Scientist: The target is a bacterial TPR repeats containing protein, with this sequence: MLVKLSFAELMLTARPGDKNICRKIVRLTKGIENKKPVHAALLIYKARAMRGLGILYAARETLAGALRRRKALTEELIRTLRYERVLVYEELGKPKRARSELEKLCAEDPEYKDVAARLGL

The starting antibody Fv, with its heavy chain (HC) and light chain (LC) each numbered sequentially, is: VH: QVQLVQSGAEVKKPGSSVKVSCKASGGTSSNILIGWVRQAPGQGLEWVGSVIPSDGDTNYARKFQGRVTITADKSSNIAYMELTSLRFEDTAVYYCARAGSRLYLGNWFPDMNNLNVWGQGTTVTVSS VL: QSALTQPPSASGSPGQSVTISCTGTYNDNVLPLGASWYQQHAGKVPKLMIFEDSKRPSGVPDRFSGSKSGNTASLTVSGLQAEDEADYYCSSADYINDSLVFGGGTKLTVL

Here is the predicted structure of the unmutated complex.
């Protein structure tokens, strides 16, 4: 699991939107259940790869599945999963759902990533 | 300052098993990943496998799968490597080592390619 | 037969610079994830000198430097000193096999 985490981070950073890399990451993360922080981190990279492939409903379902098992996760990983879901909602053309989640994230921490900027604040 | 102290040298017969211990002491007590690396006489370093003590997750090099078991006792800060069905070729110094960490998505995870603290080594001799 | 190939030996005189190479030989899945370098004096335990291609742990002199270009990582020892005589191993992670791989090692001799 840990080496796959390094691969996903390095490859998506170096070659964002490369569909061959995105396909590799989806294959490497097949069948992961969210039981620990390393699993949640890999599922975030899986959802990012799915976005890069344009399979947005699969990305949404991956993030939703991970968020159903949040008790074993750090608050930072939970916020990252929610933020990734905002990006999926925006790309699906669901701006009301995206904004609702952005407002919750901003209320928790106005300096988290770019959530305030995305809200126009 | 973290130290890793290993159990003493072992002489074993072919077909038997050996269990080497690795105790973390000193400094902060969080061992994130304990790896095992062996070195046969006059040879290079070879990865055996690892354990994450907090959850018991293991990684075994393909060459050792089926013969190696790596465990950790979180309460005592001791990791163990057991190698079974010993052969003459298993004669080596067996090191434990602690991995450093790397940040991913705002969380620290072990990085097995950053073995920054090493035990003194345990010589295992397989002889008839 | 390691997936990482190093020359078996290297040498230099005091004050010179020596570079040790480490090249991925079997596939593309090992060296891209970063290279680490270990120093081992005869009869001693290995010591981490470089990680993430070029980073030095605290206490490692800046005359040890690392780099990577394409499928080859390099360790450079500048201002060579007698105590630099040791074996040097590169390592990298294999994302297919989810394991650590070491190079075969390079014996550095100071002349």
């Amino acid at each position: 699991m840990l080496v796959k985490l390094s691969f996903a981070e390095l490859m998506l950073t170096a070659r964002p939107g490369d569909k061959n890399i995105c396909r590799k990451i989806v294959r490497l993360t097949k069948g992961i259940e969210n039981k620990k922080p390393v699993h949640a981190a890999l599922l975030i990279y899986k959802a990012r790869a799915m976005r890069g492939l344009g399979i947005l409903y699969a990305a949404r379902e991956t993030l939703a599945g991970a968020l159903r098992r949040r008790k074993a996760l750090t608050e930072e990983l939970i916020r990252t999963l929610r933020y990734e879901r905002v990006l999926v909602y925006e790309e699906l053309g669901k701006p009301k759902r995206a904004r609702s989640e952005l407002e919750k994230l901003c209320a928790e921490d106005p300096e988290y990533k770019d959530v305030a900027a995305r809200l126009g604040l | 300052q973290v130290q890793l102290v290993q159990s003493g040298a072992e002489v074993k017969k072919p077909g038997s098993s050996v269990k080497v211990s690795c105790k973390a002491s000193g400094g902060t007590s969080s061992n994130i990943l304990i790896g095992w690396v062996r070195q046969a006489p006059g040879q290079g370093l070879e990865w055996v496998g690892s354990v994450i003590p907090s959850d018991g997750d293991t990684n075994y090099a393909r060459k050792f799968q089926g013969r190696v078991t790596i465990t950790a006792d979180k309460s005592s800060n001791i990791a163990y490597m057991e190698l079974t069905s010993l052969r003459f070729e298993d004669t080596a110094v067996y090191y434990c080592a602690r991995a450093g960490s790397r940040l991913y998505l705002g969380n620290w995870f072990p990085d097995m390619n950053n073995l920054n603290v090493w035990g003194q080594g345990t010589t295992v001799t397989v002889s008839s | 037969q390691s997936a990482l190939t190093q020359p078996p030996s290297a040498s230099g005189s005091p004050g010179q610079s020596v570079t040790i190479s480490c090249t991925g030989t079997y596939n593309d899945n090992v060296l891209p994830l970063g290279a680490s370098w270990y120093q081992q004096h005869a009869g001693k335990v290995p010591k981490l000198m470089i990680f993430e291609d070029s980073k030095r742990p605290s206490g490692v002199p800046d005359r040890f430097s690392g780099s990577k270009s394409g499928n080859t990582a390099s360790l450079t020892v500048s201002g060579l000193q007698a105590e630099d005589e040791a074996d040097y191993y590169c390592s990298s992670a294999d994302y297919i096999n989810d394991s650590l791989v070491f190079g075969g090692g390079t014996k550095l001799t100071v002349l």

Colleague: Every structure and binding outcome here is a computed prediction, and none is measured.

Scientist: The first design has LC Y95L, in CDR-L3, where the tyrosine rests against the target's Phe7 and Leu28. Does it disrupt association?

Colleague: No, association is predicted to improve. Leucine keeps those contacts and adds the target's Val3 and Lys4. Its branched side chain probably fits this largely nonpolar patch better than a flat ring. This design becomes the reference.

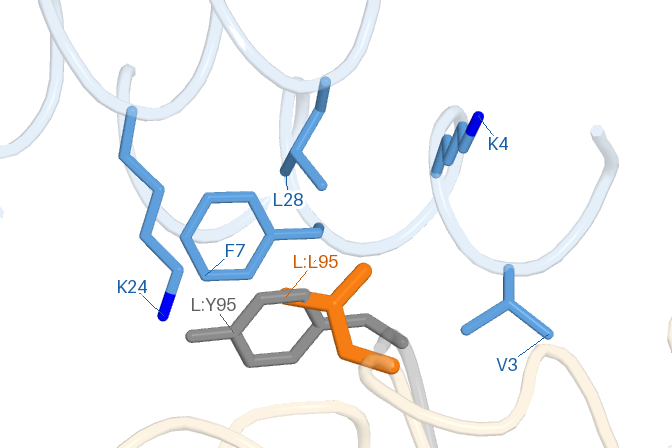
LC Y95L near target Val3, Lys4, Phe7, Lys24 and Leu28, with the old side chain gray, the new one orange and target residues blue. In every panel, a dashed line is a polar contact in that particular model; the discussion ignores those that don't recur across predictions.

Scientist: Next come HC Y104S, HC F109G and LC S99R. In CDR-H3, Tyr104 touches target Leu5, Ser6 and Glu9, and Phe109 covers Leu2, Leu5, Pro37, Val38 and Ala41. LC Ser99 grazes target Val3. Is this a gain or a loss?

Colleague: Seemingly a large loss, and the prediction finds no reliable binding arrangement. Stripping away both rings plausibly removes too much nonpolar surface, though the arginine may contribute. The reference stays.

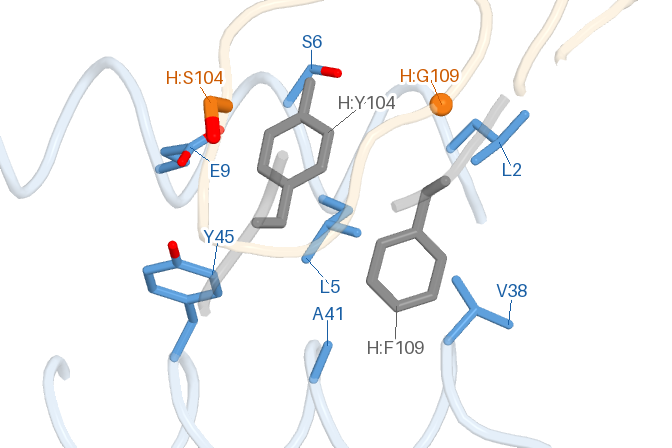
HC F109G and Y104S near target Leu2, Leu5, Ser6, Glu9, Val38, Ala41 and Tyr45.

Scientist: Take those same rings with HC Y104V and F109V, and add LC P32E, where the proline only brushes target Leu10 and Met11. Tell me whether that affects binding.

Colleague: It seems to: predicted binding improves, and the binder shifts position. HC Val104 meets target Leu5, Glu9 and Tyr45, HC Val109 meets Leu5 and Ser6, and LC Glu32 forms a salt bridge with Lys24. HC Ile52 now reaches target Leu2, and HC Arg102 hydrogen bonds to Ser6. In exchange, HC Asp55 and Asp57 lose their salt bridges to target Lys36, and HC Asn107 its hydrogen bond to Thr74.

Compact nonpolar side chains may let the loop settle differently, but no single replacement can take the credit. All three enter the reference.

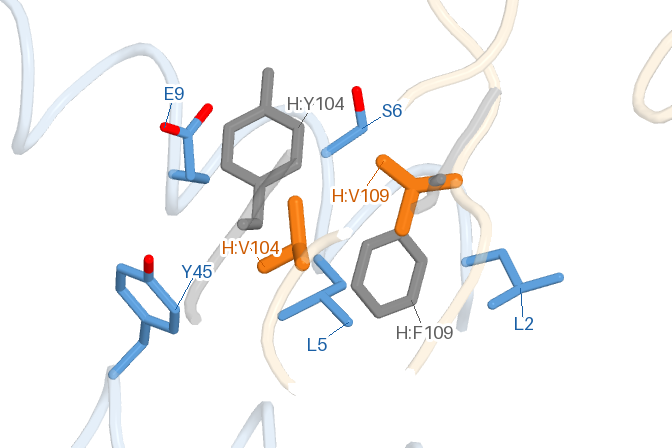
HC F109V and Y104V near target Leu2, Leu5, Ser6, Glu9 and Tyr45, with the old binder laid onto the new pose.

Scientist: Now HC R102L, HC V104H and LC D98N. Arg102 lies against target Ser6 and Leu10, hydrogen bonds to Ser6 and pairs with Glu9. Val104 touches Leu5, Glu9 and Tyr45, while LC Asp98 skims Phe7. Is association disrupted?

Colleague: Yes, severely in the prediction, which yields no dependable placement. Leucine cannot supply arginine's charge or side-chain hydrogen bonds, and histidine may fit poorly in valine's space. Either could matter, and we keep the reference.

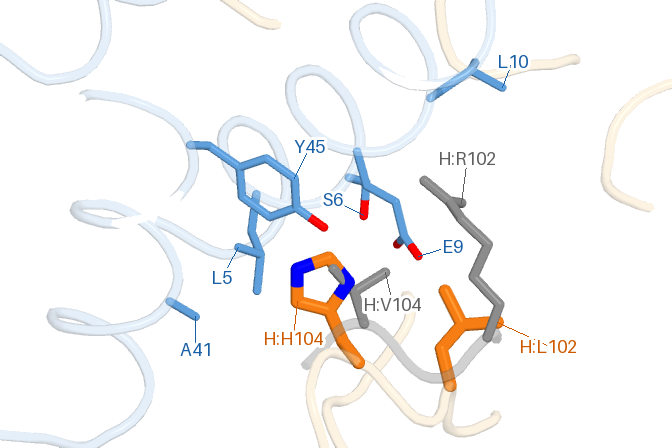
HC V104H and R102L near target Leu5, Ser6, Glu9, Leu10, Ala41 and Tyr45.

Scientist: What about HC V104F, HC N107I and LC N29D? Val104 has those same neighbors, Asn107 touches target Leu5 and Val38 and hydrogen bonds to the Val38 backbone, and LC Asn29 hydrogen bonds to Lys24. Gain or loss?

Colleague: A large predicted loss, so none is kept. HC Phe104 retains valine's partners, HC Ile107 touches only target Pro37, and LC Asp29 makes a salt bridge with Lys24. Meanwhile HC Leu105 moves from target Ile44 and Tyr45 toward Leu77 and Thr80, and HC Pro110 leaves Val3. The bulky ring may displace the loop, though its effect isn't isolated.

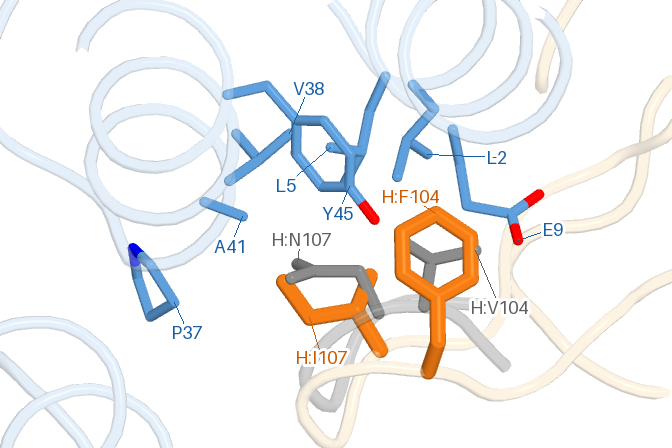
HC N107I and V104F near target Leu2, Leu5, Glu9, Pro37, Val38, Ala41 and Tyr45.

Scientist: LC Leu33, in CDR-L1, sits against target Phe7 and Met11. Tell me whether L33N alone affects binding.

Colleague: It seems to: modelled binding weakens. Asparagine keeps Phe7 and hydrogen bonds to target Lys24, but loses Met11. An amide is probably a poor trade for leucine beside these greasy residues. Leucine stays.

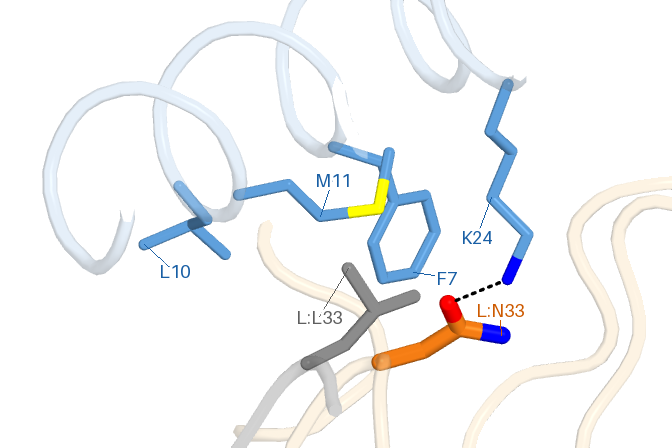
LC L33N near target Phe7, Leu10, Met11 and Lys24.

Scientist: Suppose LC L33V, at that same patch, comes with HC R102L, replacing the arginine that holds target Ser6 and Glu9. Does that disrupt association?

Colleague: Yes, predicted association is far weaker. HC Leu102 touches target Ser6, Glu9 and Leu10 without the polar bonds, and LC Val33 keeps only Phe7. The binder shifts, pulling HC Ile52 off target Leu2 and HC Asn107 off Leu5 and the Val38 backbone. New light-chain contacts apparently cannot compensate, and the reference stands.

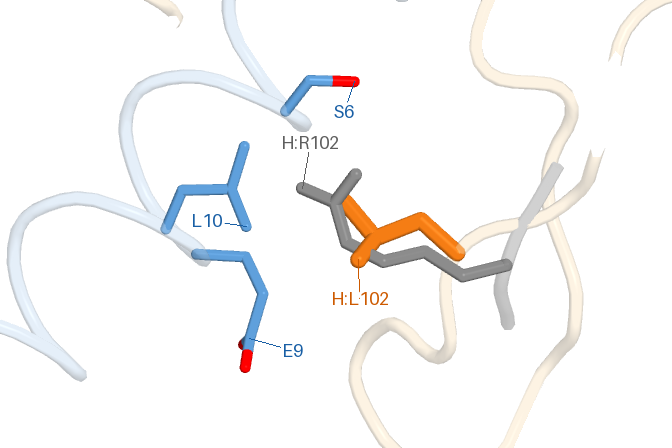
HC R102L near target Ser6, Glu9 and Leu10.

Scientist: Then HC V104I by itself, where valine meets target Leu5, Glu9 and Tyr45. Do you expect a gain or a loss?

Colleague: A large loss is predicted. Isoleucine touches the same residues, while HC Arg102 loses its packing against target Ser6. The extra carbon may nudge that neighbor, but the contacts hardly explain so large a drop. Valine remains.

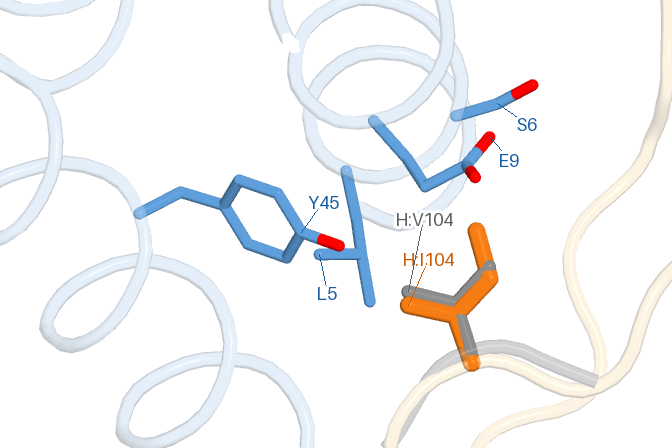
HC V104I near target Leu5, Ser6, Glu9 and Tyr45.

Scientist: HC Val109 lies on target Leu5 and Ser6. Tell me whether V109I affects binding.

Colleague: It seems to: computed binding weakens sharply. Isoleucine keeps only Leu5, and the binder moves. HC Arg102 loses its packing and backbone hydrogen bond at target Ser6, and HC Ile52 leaves Leu2, although HC Asp57 regains Lys36 and the light chain picks up Val3. This arrangement probably has little spare room here, so we retain valine.

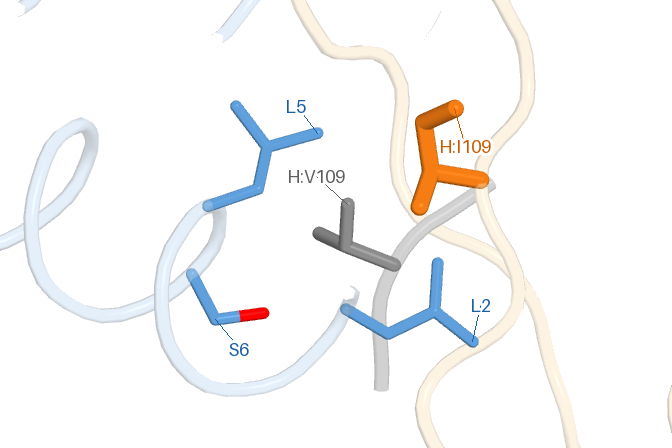
HC V109I near target Leu2, Leu5 and Ser6.

Scientist: Now HC N107I with LC D28Y. Asn107 contacts target Leu5 and Val38, including that backbone hydrogen bond, and LC Asp28 is just within reach of Lys24. Is association disrupted?

Colleague: No, it is predicted to strengthen. HC Ile107 gives up the hydrogen bond but covers target Leu5, Pro37 and Val38, and HC Leu105 adds Leu77. LC Tyr28 makes no lasting contact. Isoleucine on a nonpolar patch is the likelier explanation, though the tyrosine could act indirectly. It also suggests that N107I was not the main problem when it accompanied HC V104F and LC N29D. Both replacements join the reference.

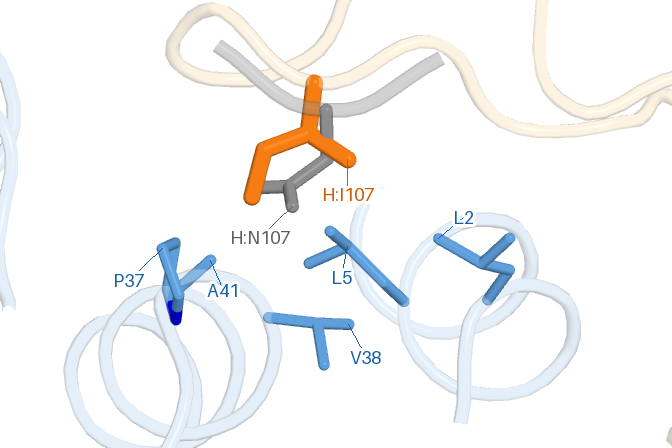
HC N107I near target Leu2, Leu5, Pro37, Val38 and Ala41.

Scientist: HC Leu105 now nestles among target Ala41, Ile44, Tyr45 and Leu77. Is L105H a gain or a loss?

Colleague: Seemingly a loss in predicted binding. Histidine hydrogen bonds to Tyr45 and touches it and Thr80, but leaves Ala41, Ile44 and Leu77. The polar bond probably doesn't repay the lost hydrophobic packing. We keep leucine.

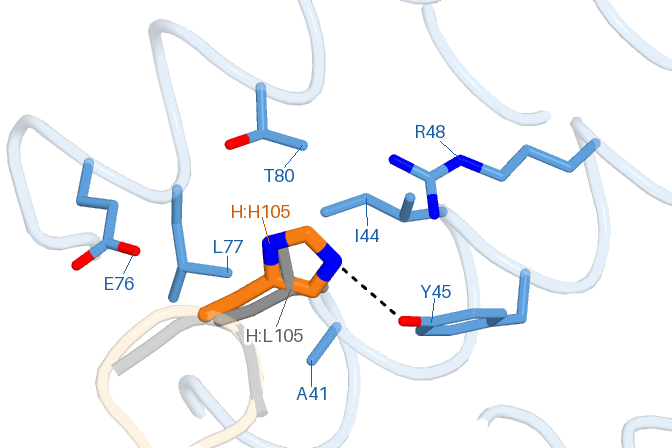
HC L105H near target Ala41, Ile44, Tyr45, Arg48, Glu76, Leu77 and Thr80.

Scientist: At that same site, take HC L105R, together with HC G106S, whose glycine grazes target Glu76. Tell me whether binding changes.

Colleague: It seems to: predicted binding falls steeply. HC Arg105 touches target Ala41 and Thr80 and pairs with Glu76, but sits near the positive Arg48 and Lys113. HC Ser106 still only grazes Glu76. Repulsion and lost packing likely outweigh the salt bridge, though losing glycine's flexibility could also hurt. Neither is kept.

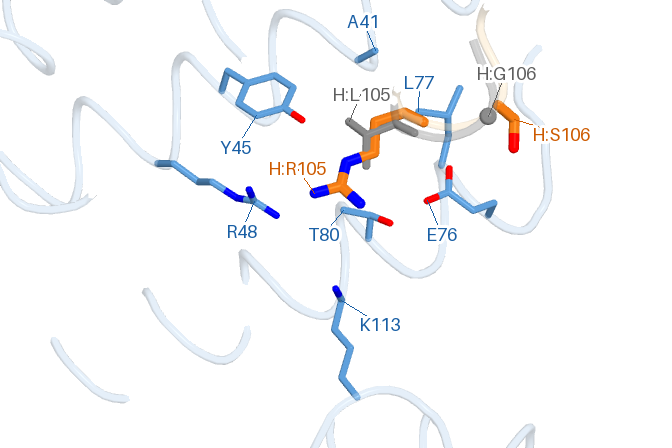
HC L105R and G106S near target Ala41, Tyr45, Arg48, Glu76, Leu77, Thr80 and Lys113.

Scientist: And HC L105R paired instead with LC A93M, where alanine touches target Phe7? Does that disrupt association?

Colleague: Yes, the prediction is again much worse. LC Met93 keeps Phe7. HC Arg105 reaches target Ala41, Leu77 and Thr80 and bonds to Tyr45 and Glu76, yet remains near Arg48 and Lys113. Elsewhere, LC Glu32 trades target Lys24 for Arg15, LC Leu33 trades Phe7 for Leu10, and HC Arg102 loses packing on Ser6. Arginine at HC 105 is common to both losses, making it the main suspect. The reference holds.

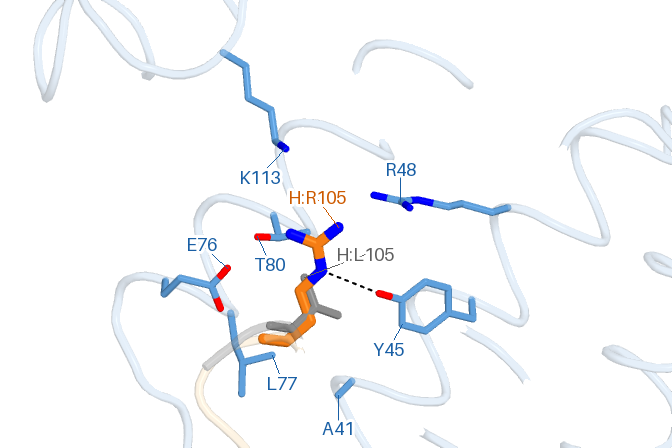
HC L105R near target Ala41, Tyr45, Arg48, Glu76, Leu77, Thr80 and Lys113.

Scientist: Consider LC E32F, L33A and S99A. Glu32 pairs with target Lys24, Leu33 covers Phe7 and Met11, and Ser99 has no consistent partner. Gain or loss?

Colleague: A predicted loss, so these are dropped. LC Phe32 lies against target Arg15, LC Ala33 touches Leu10, and LC Ala99 brushes Phe7. LC Leu95 also loses target Lys24 and Leu28. Giving up both the salt bridge and leucine's bulk plausibly loosens the light chain's hold.

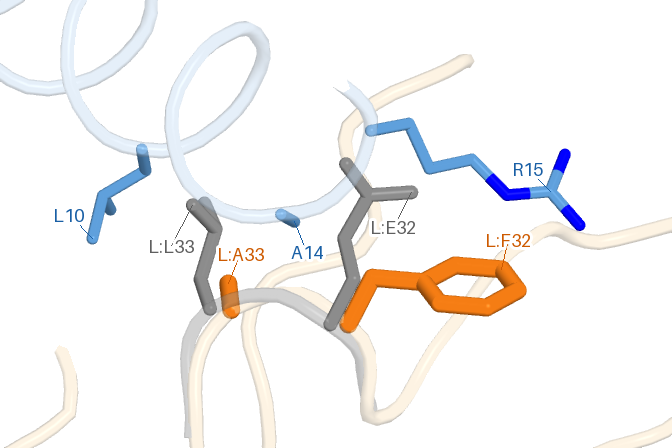
LC E32F and L33A near target Leu10, Ala14 and Arg15, with the old binder laid onto the new pose.

Scientist: Take HC R102V with LC E52L. Arg102 engages target Ser6, Glu9 and Leu10, while Glu52 has no regular contact. Tell me whether this affects binding.

Colleague: It seems to: binding is expected to weaken. HC Val102 makes no stable contact, while LC Leu52 reaches target Leu10. That added packing probably cannot replace arginine's polar bonds. The reference is unchanged.

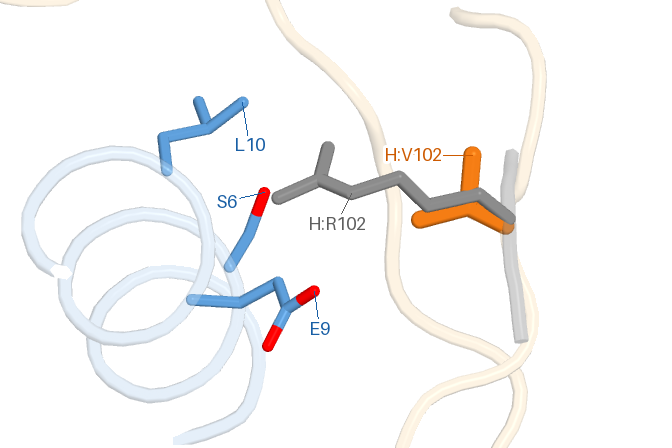
HC R102V near target Ser6, Glu9 and Leu10.

Scientist: Which design is best overall?

Colleague: The one carrying HC Y104V, N107I and F109V with LC D28Y, P32E and Y95L. It is predicted to bind far better than the starting design, with a confidently modelled interface. Its sequence is: VH: QVQLVQSGAEVKKPGSSVKVSCKASGGTSSNILIGWVRQAPGQGLEWVGSVIPSDGDTNYARKFQGRVTITADKSSNIAYMELTSLRFEDTAVYYCARAGSRLVLGIWVPDMNNLNVWGQGTTVTVSS VL: QSALTQPPSASGSPGQSVTISCTGTYNYNVLELGASWYQQHAGKVPKLMIFEDSKRPSGVPDRFSGSKSGNTASLTVSGLQAEDEADYYCSSADLINDSLVFGGGTKLTVL

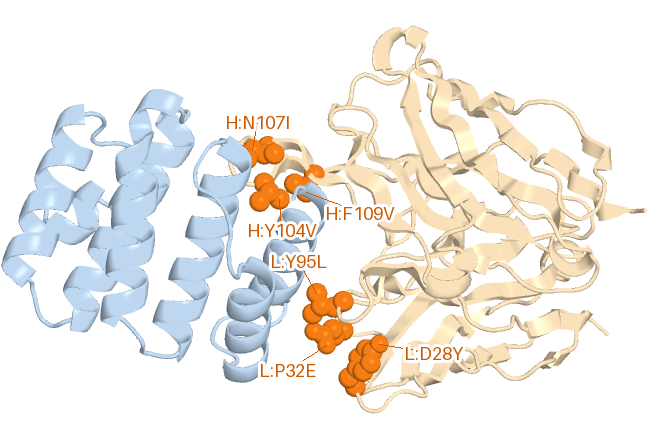
The final complex, with the target pale blue, the binder pale orange and side chains that differ from the start as orange spheres.

Scientist: So what does this target want from a binder?

Colleague: The predictions favor closely fitted nonpolar side chains on its helices. In CDR-H3, that means valine at HC 104 and 109 beside target Leu5, leucine at HC 105 among Ala41, Ile44, Tyr45 and Leu77, and probably isoleucine at HC 107 over Pro37 and Val38. HC Ile52, Pro110 and Met112 cover target Leu2, Val3 and Phe7 between them, and leucines at LC 33 and 95 suit the patch around Phe7 and Met11.

They also favor HC Arg102 against target Ser6 and Glu9, and LC Glu32 against Lys24, although neither is tested alone. They disfavor enlarging either valine in this arrangement, putting polar groups at HC 105 or LC 33, and bringing positive charge near target Arg48 and Lys113. At these nonpolar sites, a new hydrogen bond or salt bridge does not appear to repay lost packing.